The starting design is an 85-residue minibinder that lays two helices and a trailing loop against its target, a YbjN domain-containing protein from Caulobacterales.

Target sequence: MKTTLMALAAAMALAAGGAAHAQAIHNDGMTGPEVAAWLQKGGYKAELTKDDGGDPLINSAAEGQTFKIYFYDCKDARCKALQFSAGFDLKEPLKYEKINEWNRKNRYLKAYLDDDGDPYVQYDINVNAGRTVSGLDDDFGVWTGMLGDFTKFIDW

Starting binder: QELSPEEQAKARRKAAKEKRFPLKEKLLAELEPQFLQAVKDLEAALADPESEGAKAPEVKALQDKASDLEFEMLKIRPLNGFPDQ

Co-folded model of the target and the binder:
Amino acid sequence: MKTTLMALAAAMALAAGGAAHAQAIHNDGMTGPEVAAWLQKGGYKAELTKDDGGDPLINSAAEGQTFKIYFYDCKDARCKALQFSAGFDLKEPLKYEKINEWNRKNRYLKAYLDDDGDPYVQYDINVNAGRTVSGLDDDFGVWTGMLGDFTKFIDW
Amino acid sequence: QELSPEEQAKARRKAAKEKRFPLKEKLLAELEPQFLQAVKDLEAALADPESEGAKAPEVKALQDKASDLEFEMLKIRPLNGFPDQ
């Protein structure tokens, strides 16, 4: 509690300030190549392509499941929002009550059924306006962890 | 008798699944032996004393091959752009 504690307090203050600024994302968001590179740096597959509207689209996988990353609010190839999305092609349709149970018991990932009774889970995040790479890492951990939870929930 | 809109939608969903699930099974059956062989080749290469030395590039190529095959198999399971029924 003596000289060492005072030195740690000063170092902690500097480190907190430095860490917050060192990992900034561009205020207008990310490009397809930037998100793909971020995924690849984390050890994840990143197949970069385009959706029907010409916006970036990434195919990836985590926890033994594939998912897509849709890009939204794009200007000059730089996009302010990402949506993680996974769909599951079931032989038998799920009931709305099953999906309502998920949504009542869980945060973060929204679930819904398409017209064929097949489930999707999606998670939207912003990557603009002062967001950081460490914030993106945290959001991705939520996505991958809860994607795994959802696969167990529907007995995929 | 004429099907209601809901009954027509159910029939279309059933017909589409009857077509695409055998296609998915066929694609997976084509990939699985290739993946299993790629895993066996990788395991053998990793057991070589030169795996981190002179054979490191070969090990890397085998790792990439197995990883790519796994990714292709995983892409078949979820909803995707299979031909419309």

Every structure and outcome here is a computed prediction, untested by experiment.

On the binder's first helix, K17, R20 and K24 form salt bridges around target D89, with F21 resting alongside. The second helix crosses the target's strands, where binder F71 lies against target K45 and N59 to A61, flanked by salt bridges from binder D68 and K75. All mutations are in the binder, and each candidate is made from the incumbent, the best design so far.

## Candidate 1

Problem: What follows from S to D at position 67, F to N at 71 and R to T at 77?

Solution: The modelled interaction gets weaker, and the binder cannot be placed reliably. Binder S67 had hydrogen-bonded to target K45, F71 had covered the neighboring strand, and R77 had leaned on target W156. Losing the broad ring at 71 is a plausible cost, though it is not tested alone.

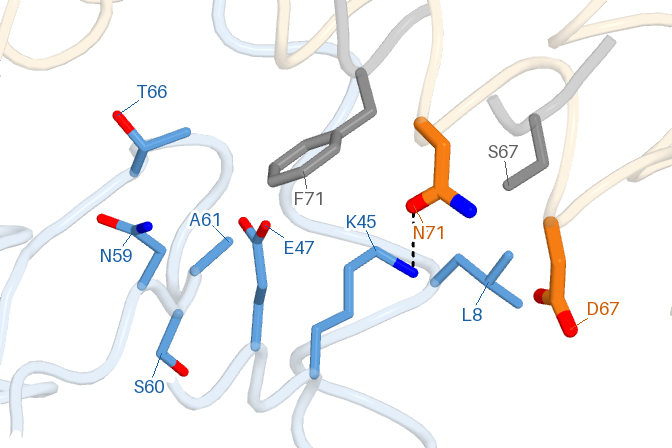
F to N at 71 and S to D at 67 near target K45 and A61, with old side chains gray, new ones orange and target residues blue. These views use one predicted model apiece and draw its polar contacts as dashes; the text goes by what most predictions agree on, which may be fewer bonds.

## Candidate 2

Problem: How does the binder fare with R to Y at position 77 and P to D at 78?

Solution: The modelled interaction is about unchanged, so the starting design stays. Binder Y77 keeps the contact with target W156 and reaches target K2, while binder D78 hydrogen-bonds to target Q65 and T66, where proline made little contact. The binder shifts, however, and its F21 leaves target L90, which may offset the gains.

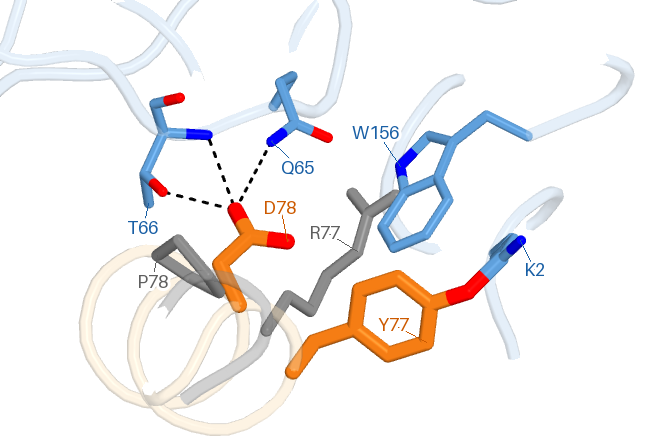
P to D at 78 and R to Y at 77, with target K2, Q65, T66 and W156.

## Candidate 3

Problem: What about K to N at position 17, K to F at 24 and R to V at 77?

Solution: The calculation strongly disfavors them and finds no dependable arrangement. Both lysines had paired with target D89, and binder K17 also with target D118. Neutral replacements probably leave this acidic patch short of positive partners.

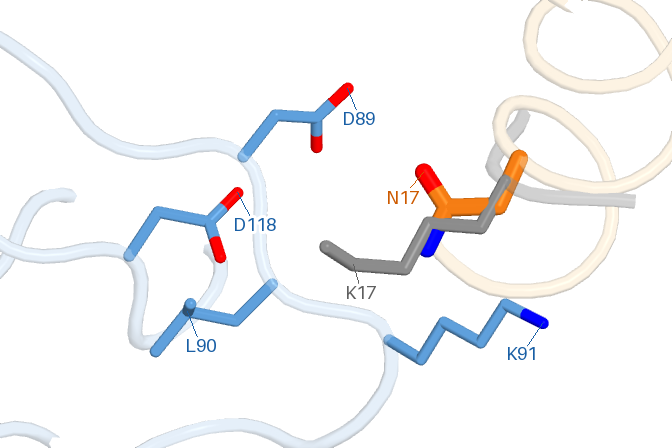
K to N at 17, overlaid on the earlier pose beside target D89, L90 and D118.

## Candidate 4

Problem: What comes of K to M at position 17, R to L at 77 and L to W at 79?

Solution: Predicted binding is weaker, with the placement uncertain. Methionine has roughly lysine's reach but cannot form its salt bridges to target D89 and D118. Binder L79 had nestled against target F88 and Y120, where tryptophan may be too bulky.

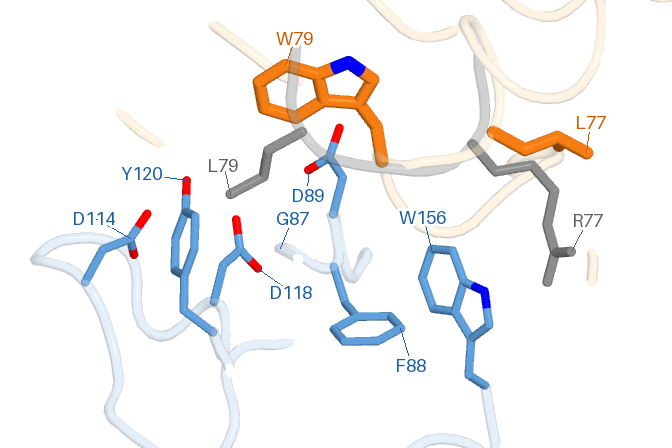
L to W at 79 and R to L at 77, overlaid on the earlier pose near target F88, Y120 and W156.

## Candidate 5

Problem: Where do D to R at position 68, L to H at 74 and R to F at 77 lead?

Solution: They lead to a weaker modelled interaction and no trustworthy pose. Binder D68 had formed a salt bridge with target K45, so arginine could turn attraction into repulsion. Histidine also puts a polar ring where binder L74 had met target G64.

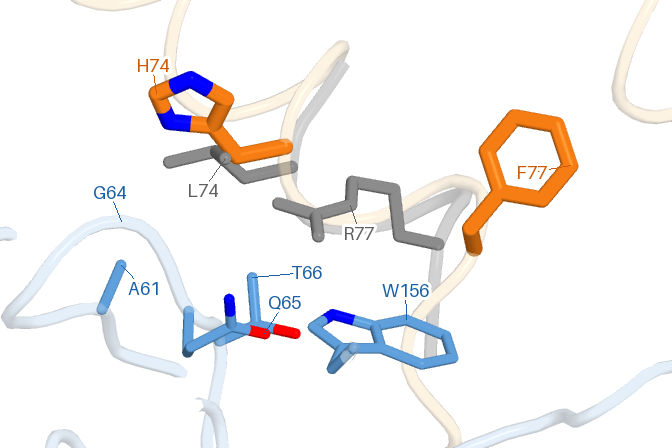
L to H at 74 and R to F at 77, overlaid on the earlier pose near target G64 and W156.

## Candidate 6

Problem: What happens with F to Y at position 71 and K to L at 75?

Solution: The modelled interaction gets stronger, and this becomes the incumbent. Binder Y71 keeps the ring against target K45, S60 and A61 and adds a hydrogen bond to target E47. Binder L75 gives up the salt bridge to that glutamate but still touches target T66. As the pose shifts, binder E72 no longer sits close to the like charge of target E47. Both the new bond and the eased repulsion may contribute.

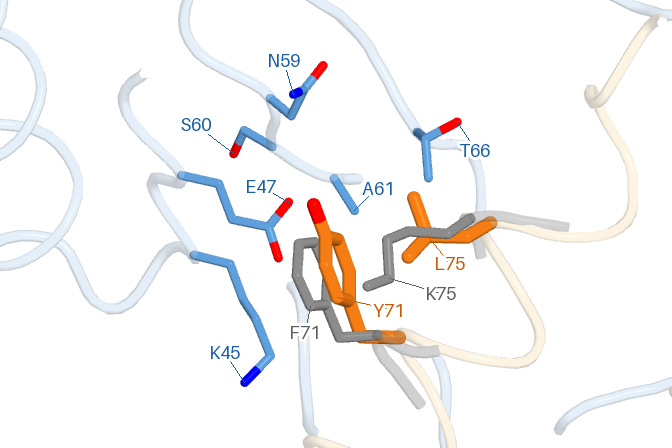
F to Y at 71 and K to L at 75, with target K45, E47 and T66.

## Candidate 7

Problem: What is the effect of E to V at position 70, L to Q at 75 and G to A at 81?

Solution: Predicted binding is far weaker. Binder E70 had rested on target L5, whereas valine finds no lasting partner, and binder Q75 only grazes target E47 and T66. In the shifted pose, binder A81 makes faint contact and L79 gains a backbone hydrogen bond to target G87. The losses along the helix seem to outweigh the loop's gains.

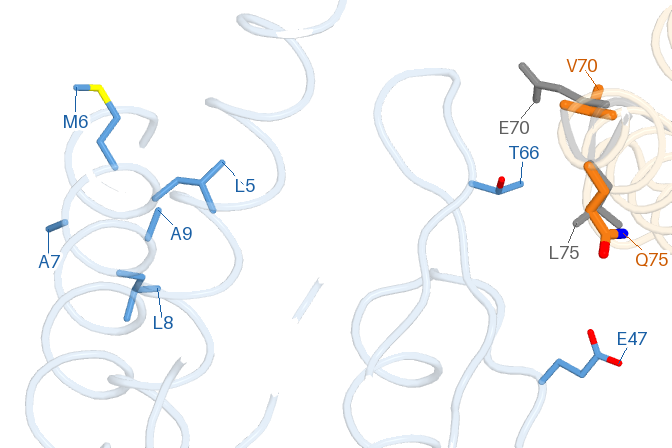
E to V at 70 and L to Q at 75, with target L5, E47 and T66.

## Candidate 8

Problem: How does E to V at position 70 fare alongside N to G at 80?

Solution: This pair is heavily disfavored by the calculation, which settles on no clear pose. Binder N80 had only brushed target D89 and Y120. Suspicion falls on valine, shared with the previous candidate, since its short, branched side chain suits helices poorly and may not reach target L5.

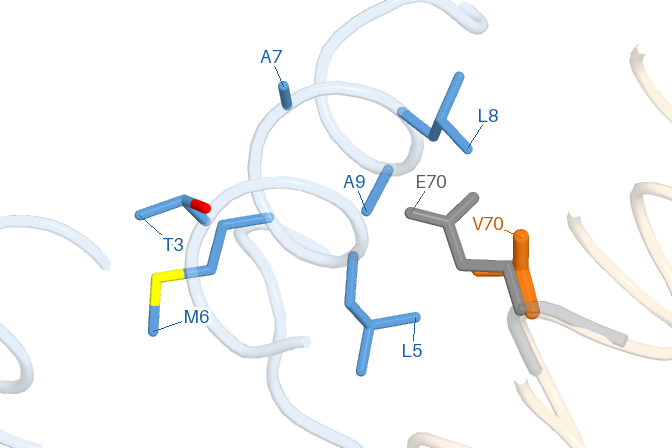
E to V at 70, beside target T3, L5 and M6.

## Candidate 9

Problem: What do D to E at position 68, L to M at 74 and L to E at 79 do?

Solution: The modelled interaction gets much weaker, and its geometry is unresolved. The first two mutations are chemically mild, though they alter the side chains meeting target K45 and G64. Glutamate at 79 would bring negative charge near target D89, a possible source of repulsion.

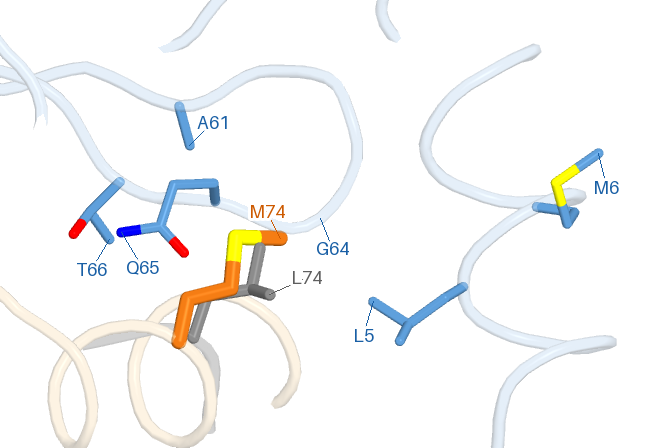
L to M at 74, near target M6, G64 and Q65.

## Candidate 10

Problem: What results from K to E at position 24, L to M at 28 and R to I at 77?

Solution: Predicted binding falls sharply, leaving no reliable pose. The charge reversal at 24 probably sets the binder against target D89, its former salt-bridge partner. Also at risk are the contact of binder L28 with target M1 and the hydrogen bond from binder R77 to the backbone of target W156.

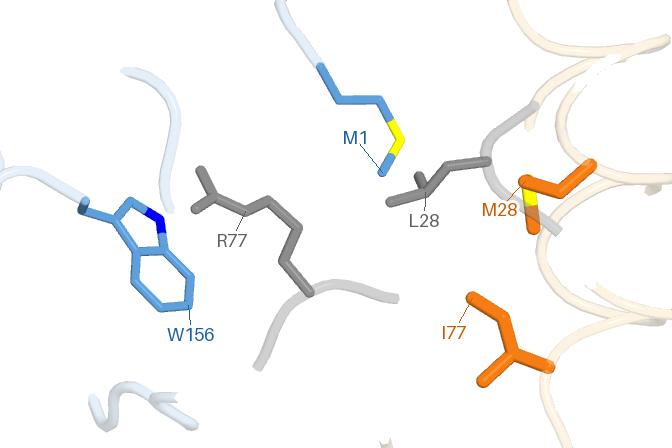
R to I at 77 and L to M at 28, overlaid on the earlier pose with target M1 and W156.

## Candidate 11

Problem: How do F to I at position 21, K to Y at 24 and E to V at 70 compare with the incumbent?

Solution: They are strongly disfavored, and the calculation cannot seat the binder with confidence. Binder F21 had lain along target D89 to K91, binder K24 had paired with target D89, and binder E70 had met target L5. With both helices altered, the blame cannot be divided.

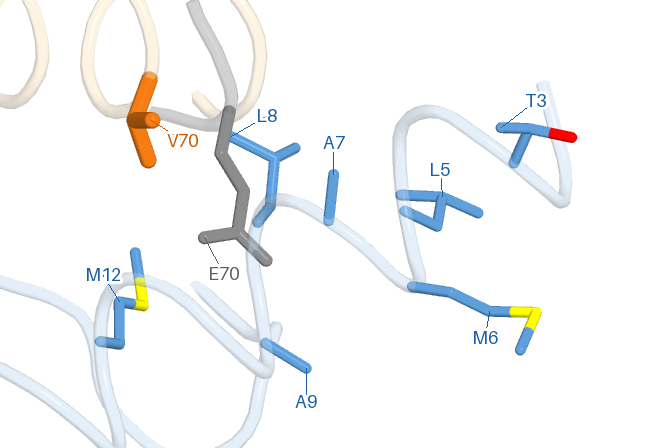
E to V at 70, with target L5, M6 and M12.

## Candidate 12

Problem: And F to Q at position 21, K to Y at 24 and L to A at 42?

Solution: The modelled interaction is much weaker, with no convincing placement. The binder loses an aromatic surface and a positive charge facing the target's D89 loop. Binder L42 had no regular target contact, so any effect there probably acts through the binder's own fold.

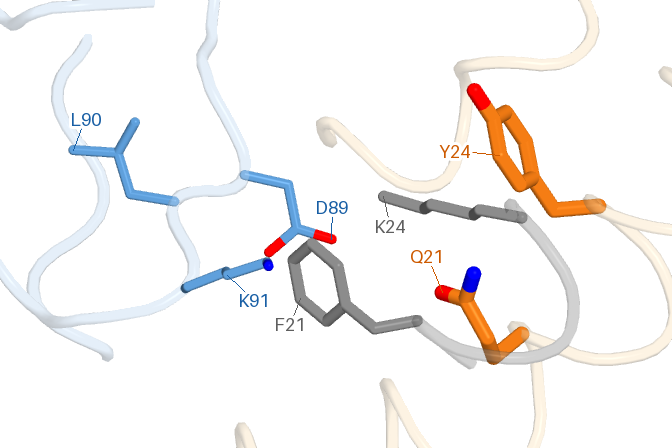
F to Q at 21 and K to Y at 24, facing target D89, L90 and K91.

## Candidate 13

Problem: What follows K to W at position 17, K to H at 24 and R to V at 77?

Solution: A large drop in predicted binding follows, and the pose becomes uncertain. Tryptophan is neutral and histidine mostly so, making them unlikely substitutes for the lysines at target D89. As in candidate 3, the loss of binder R77 from target W156 may add to the damage.

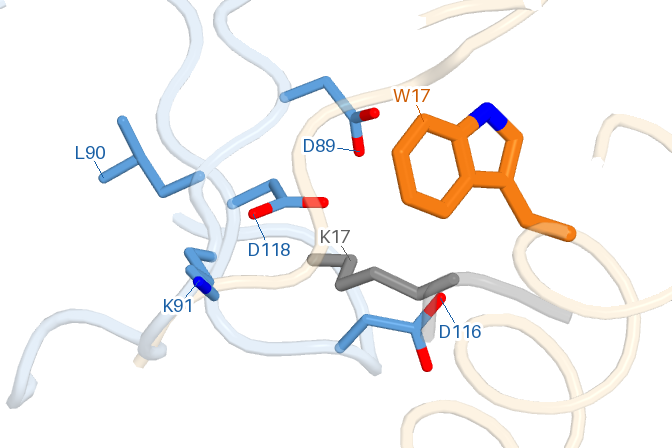
K to W at 17, overlaid on the earlier pose near target D89, D116 and D118.

## Candidate 14

Problem: What comes of D to E at position 41, L to Q at 75 and P to S at 78?

Solution: The calculation favors this candidate, and all three mutations pass into the new incumbent. Binder S78 hydrogen-bonds to target Q65 and T66, which proline had only skimmed. Binder E41 has no steady partner and Q75 makes only light contact, so the small polar serine is the likeliest source of the gain.

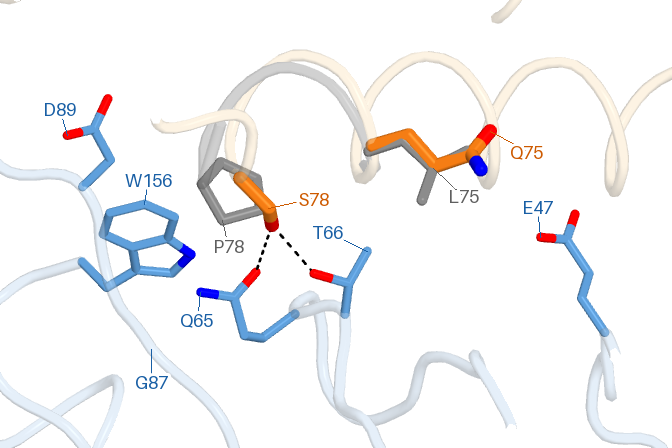
P to S at 78 and L to Q at 75, with target E47, Q65 and T66.

## Candidate 15

Problem: How does the design respond to K to L at position 24 and L to A at 74?

Solution: Its modelled interaction gets far weaker, and no pose is well supported. Leucine cannot keep the salt bridge to target D89, and alanine may be too short to reach target G64. Either loss could matter.

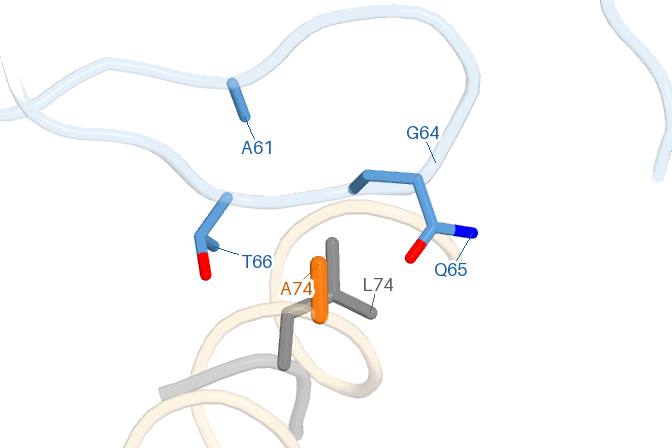
L to A at 74, beside target G64, Q65 and T66.

## Candidate 16

Problem: What about R to P at position 13, F to Y at 21 and Y to V at 71?

Solution: The calculation disfavors them by a wide margin and leaves the placement in doubt. Proline removes the salt bridge from binder R13 to target D116 and may distort the first helix. Valine lacks both the ring that covered target S60 and A61 and the hydroxyl that reached target E47.

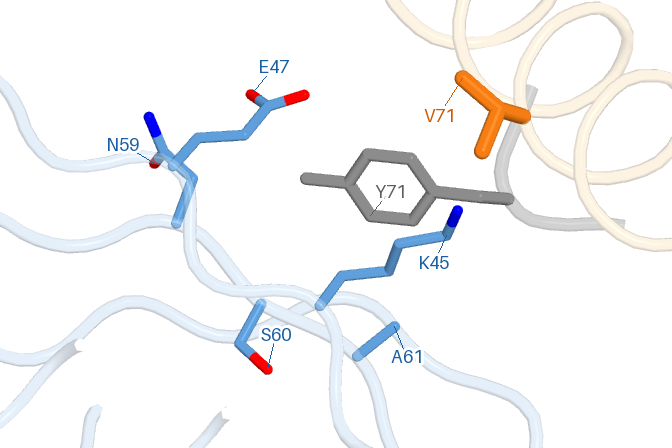
Y to V at 71, overlaid on the earlier pose with target K45, E47, S60 and A61.

## Candidate 17

Problem: What happens with L to E at position 36, N to G at 80 and G to A at 81?

Solution: The modelled interaction strengthens, making this the incumbent. Binder A81 settles on target G87, and as the pose shifts, the unchanged binder F82 gains contact with target K68, Y70 and S85. Binder E36 has no steady target contact. Moving the flexible glycine from 81 to 80 may let the loop present its aromatic ring to the strands.

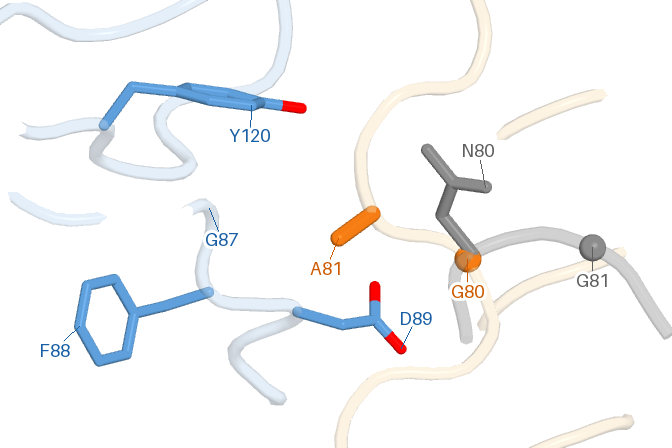
G to A at 81 and N to G at 80, near target G87, D89 and Y120.

## Candidate 18

Problem: What is the effect of F to L at position 21, Q to S at 75 and F to I at 82?

Solution: Predicted binding is much weaker. Binder F82 had spread across target K68, Y70, S85 to G87 and Y120, but isoleucine holds none of these steadily. Binder L21 keeps only target K91, and binder L74 loses target Q65. Position 75 makes little contact either way, so the missing rings probably explain most of the decline.

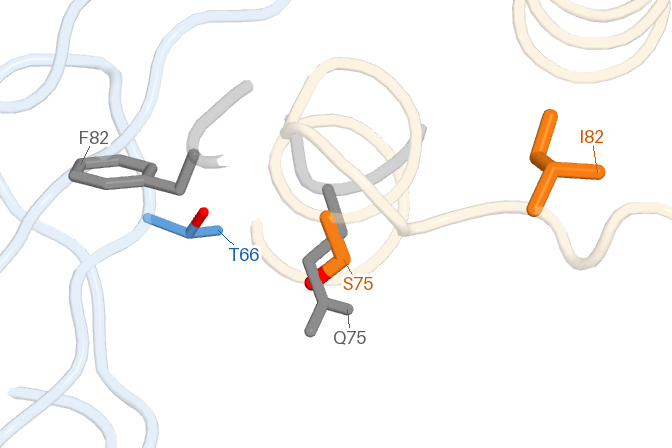
F to I at 82 and Q to S at 75, with target T66.

## The resulting design

Candidate 17 is the best overall, favored far above the start by the calculation. It carries L to E at position 36, D to E at 41, F to Y at 71, K to Q at 75, P to S at 78, N to G at 80 and G to A at 81.

Final binder: QELSPEEQAKARRKAAKEKRFPLKEKLLAELEPQFEQAVKELEAALADPESEGAKAPEVKALQDKASDLEYEMLQIRSLGAFPDQ

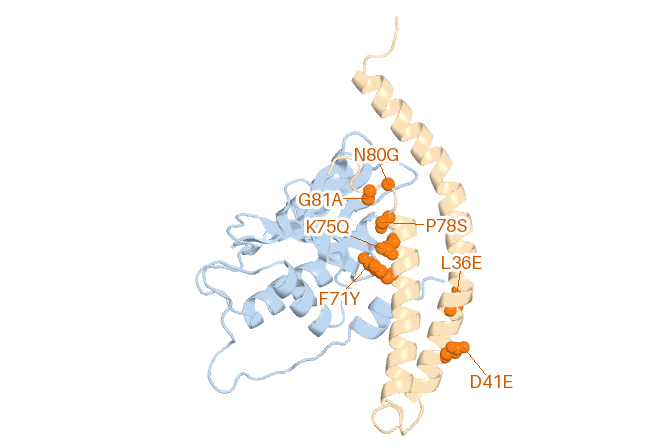
The final complex, with the target pale blue, the binder pale orange and side chains that differ from the start as orange spheres.

## What the target wants

The predictions favor positive side chains at binder positions 13, 17, 20 and 24, facing target D89, D116 and D118, with phenylalanine at 21 alongside. On the second helix they favor aspartate at 68 for target K45, glutamate at 70 for the backbone of target L5 and M6, and tyrosine at 71 for target E47 and the adjacent strand. Leucine at 74, arginine at 77 and a small hydrogen-bonding serine at 78 complete that face. In the loop, glycine at 80 and alanine at 81 accompany a well-seated phenylalanine at 82.

Because the mutations come in groups, these individual preferences are inferences. The combinations to avoid, as modelled, are those that strip positive charge from around target D89, put valine at binder position 70, or replace the binder's rings at 21, 71 or 82 with smaller side chains.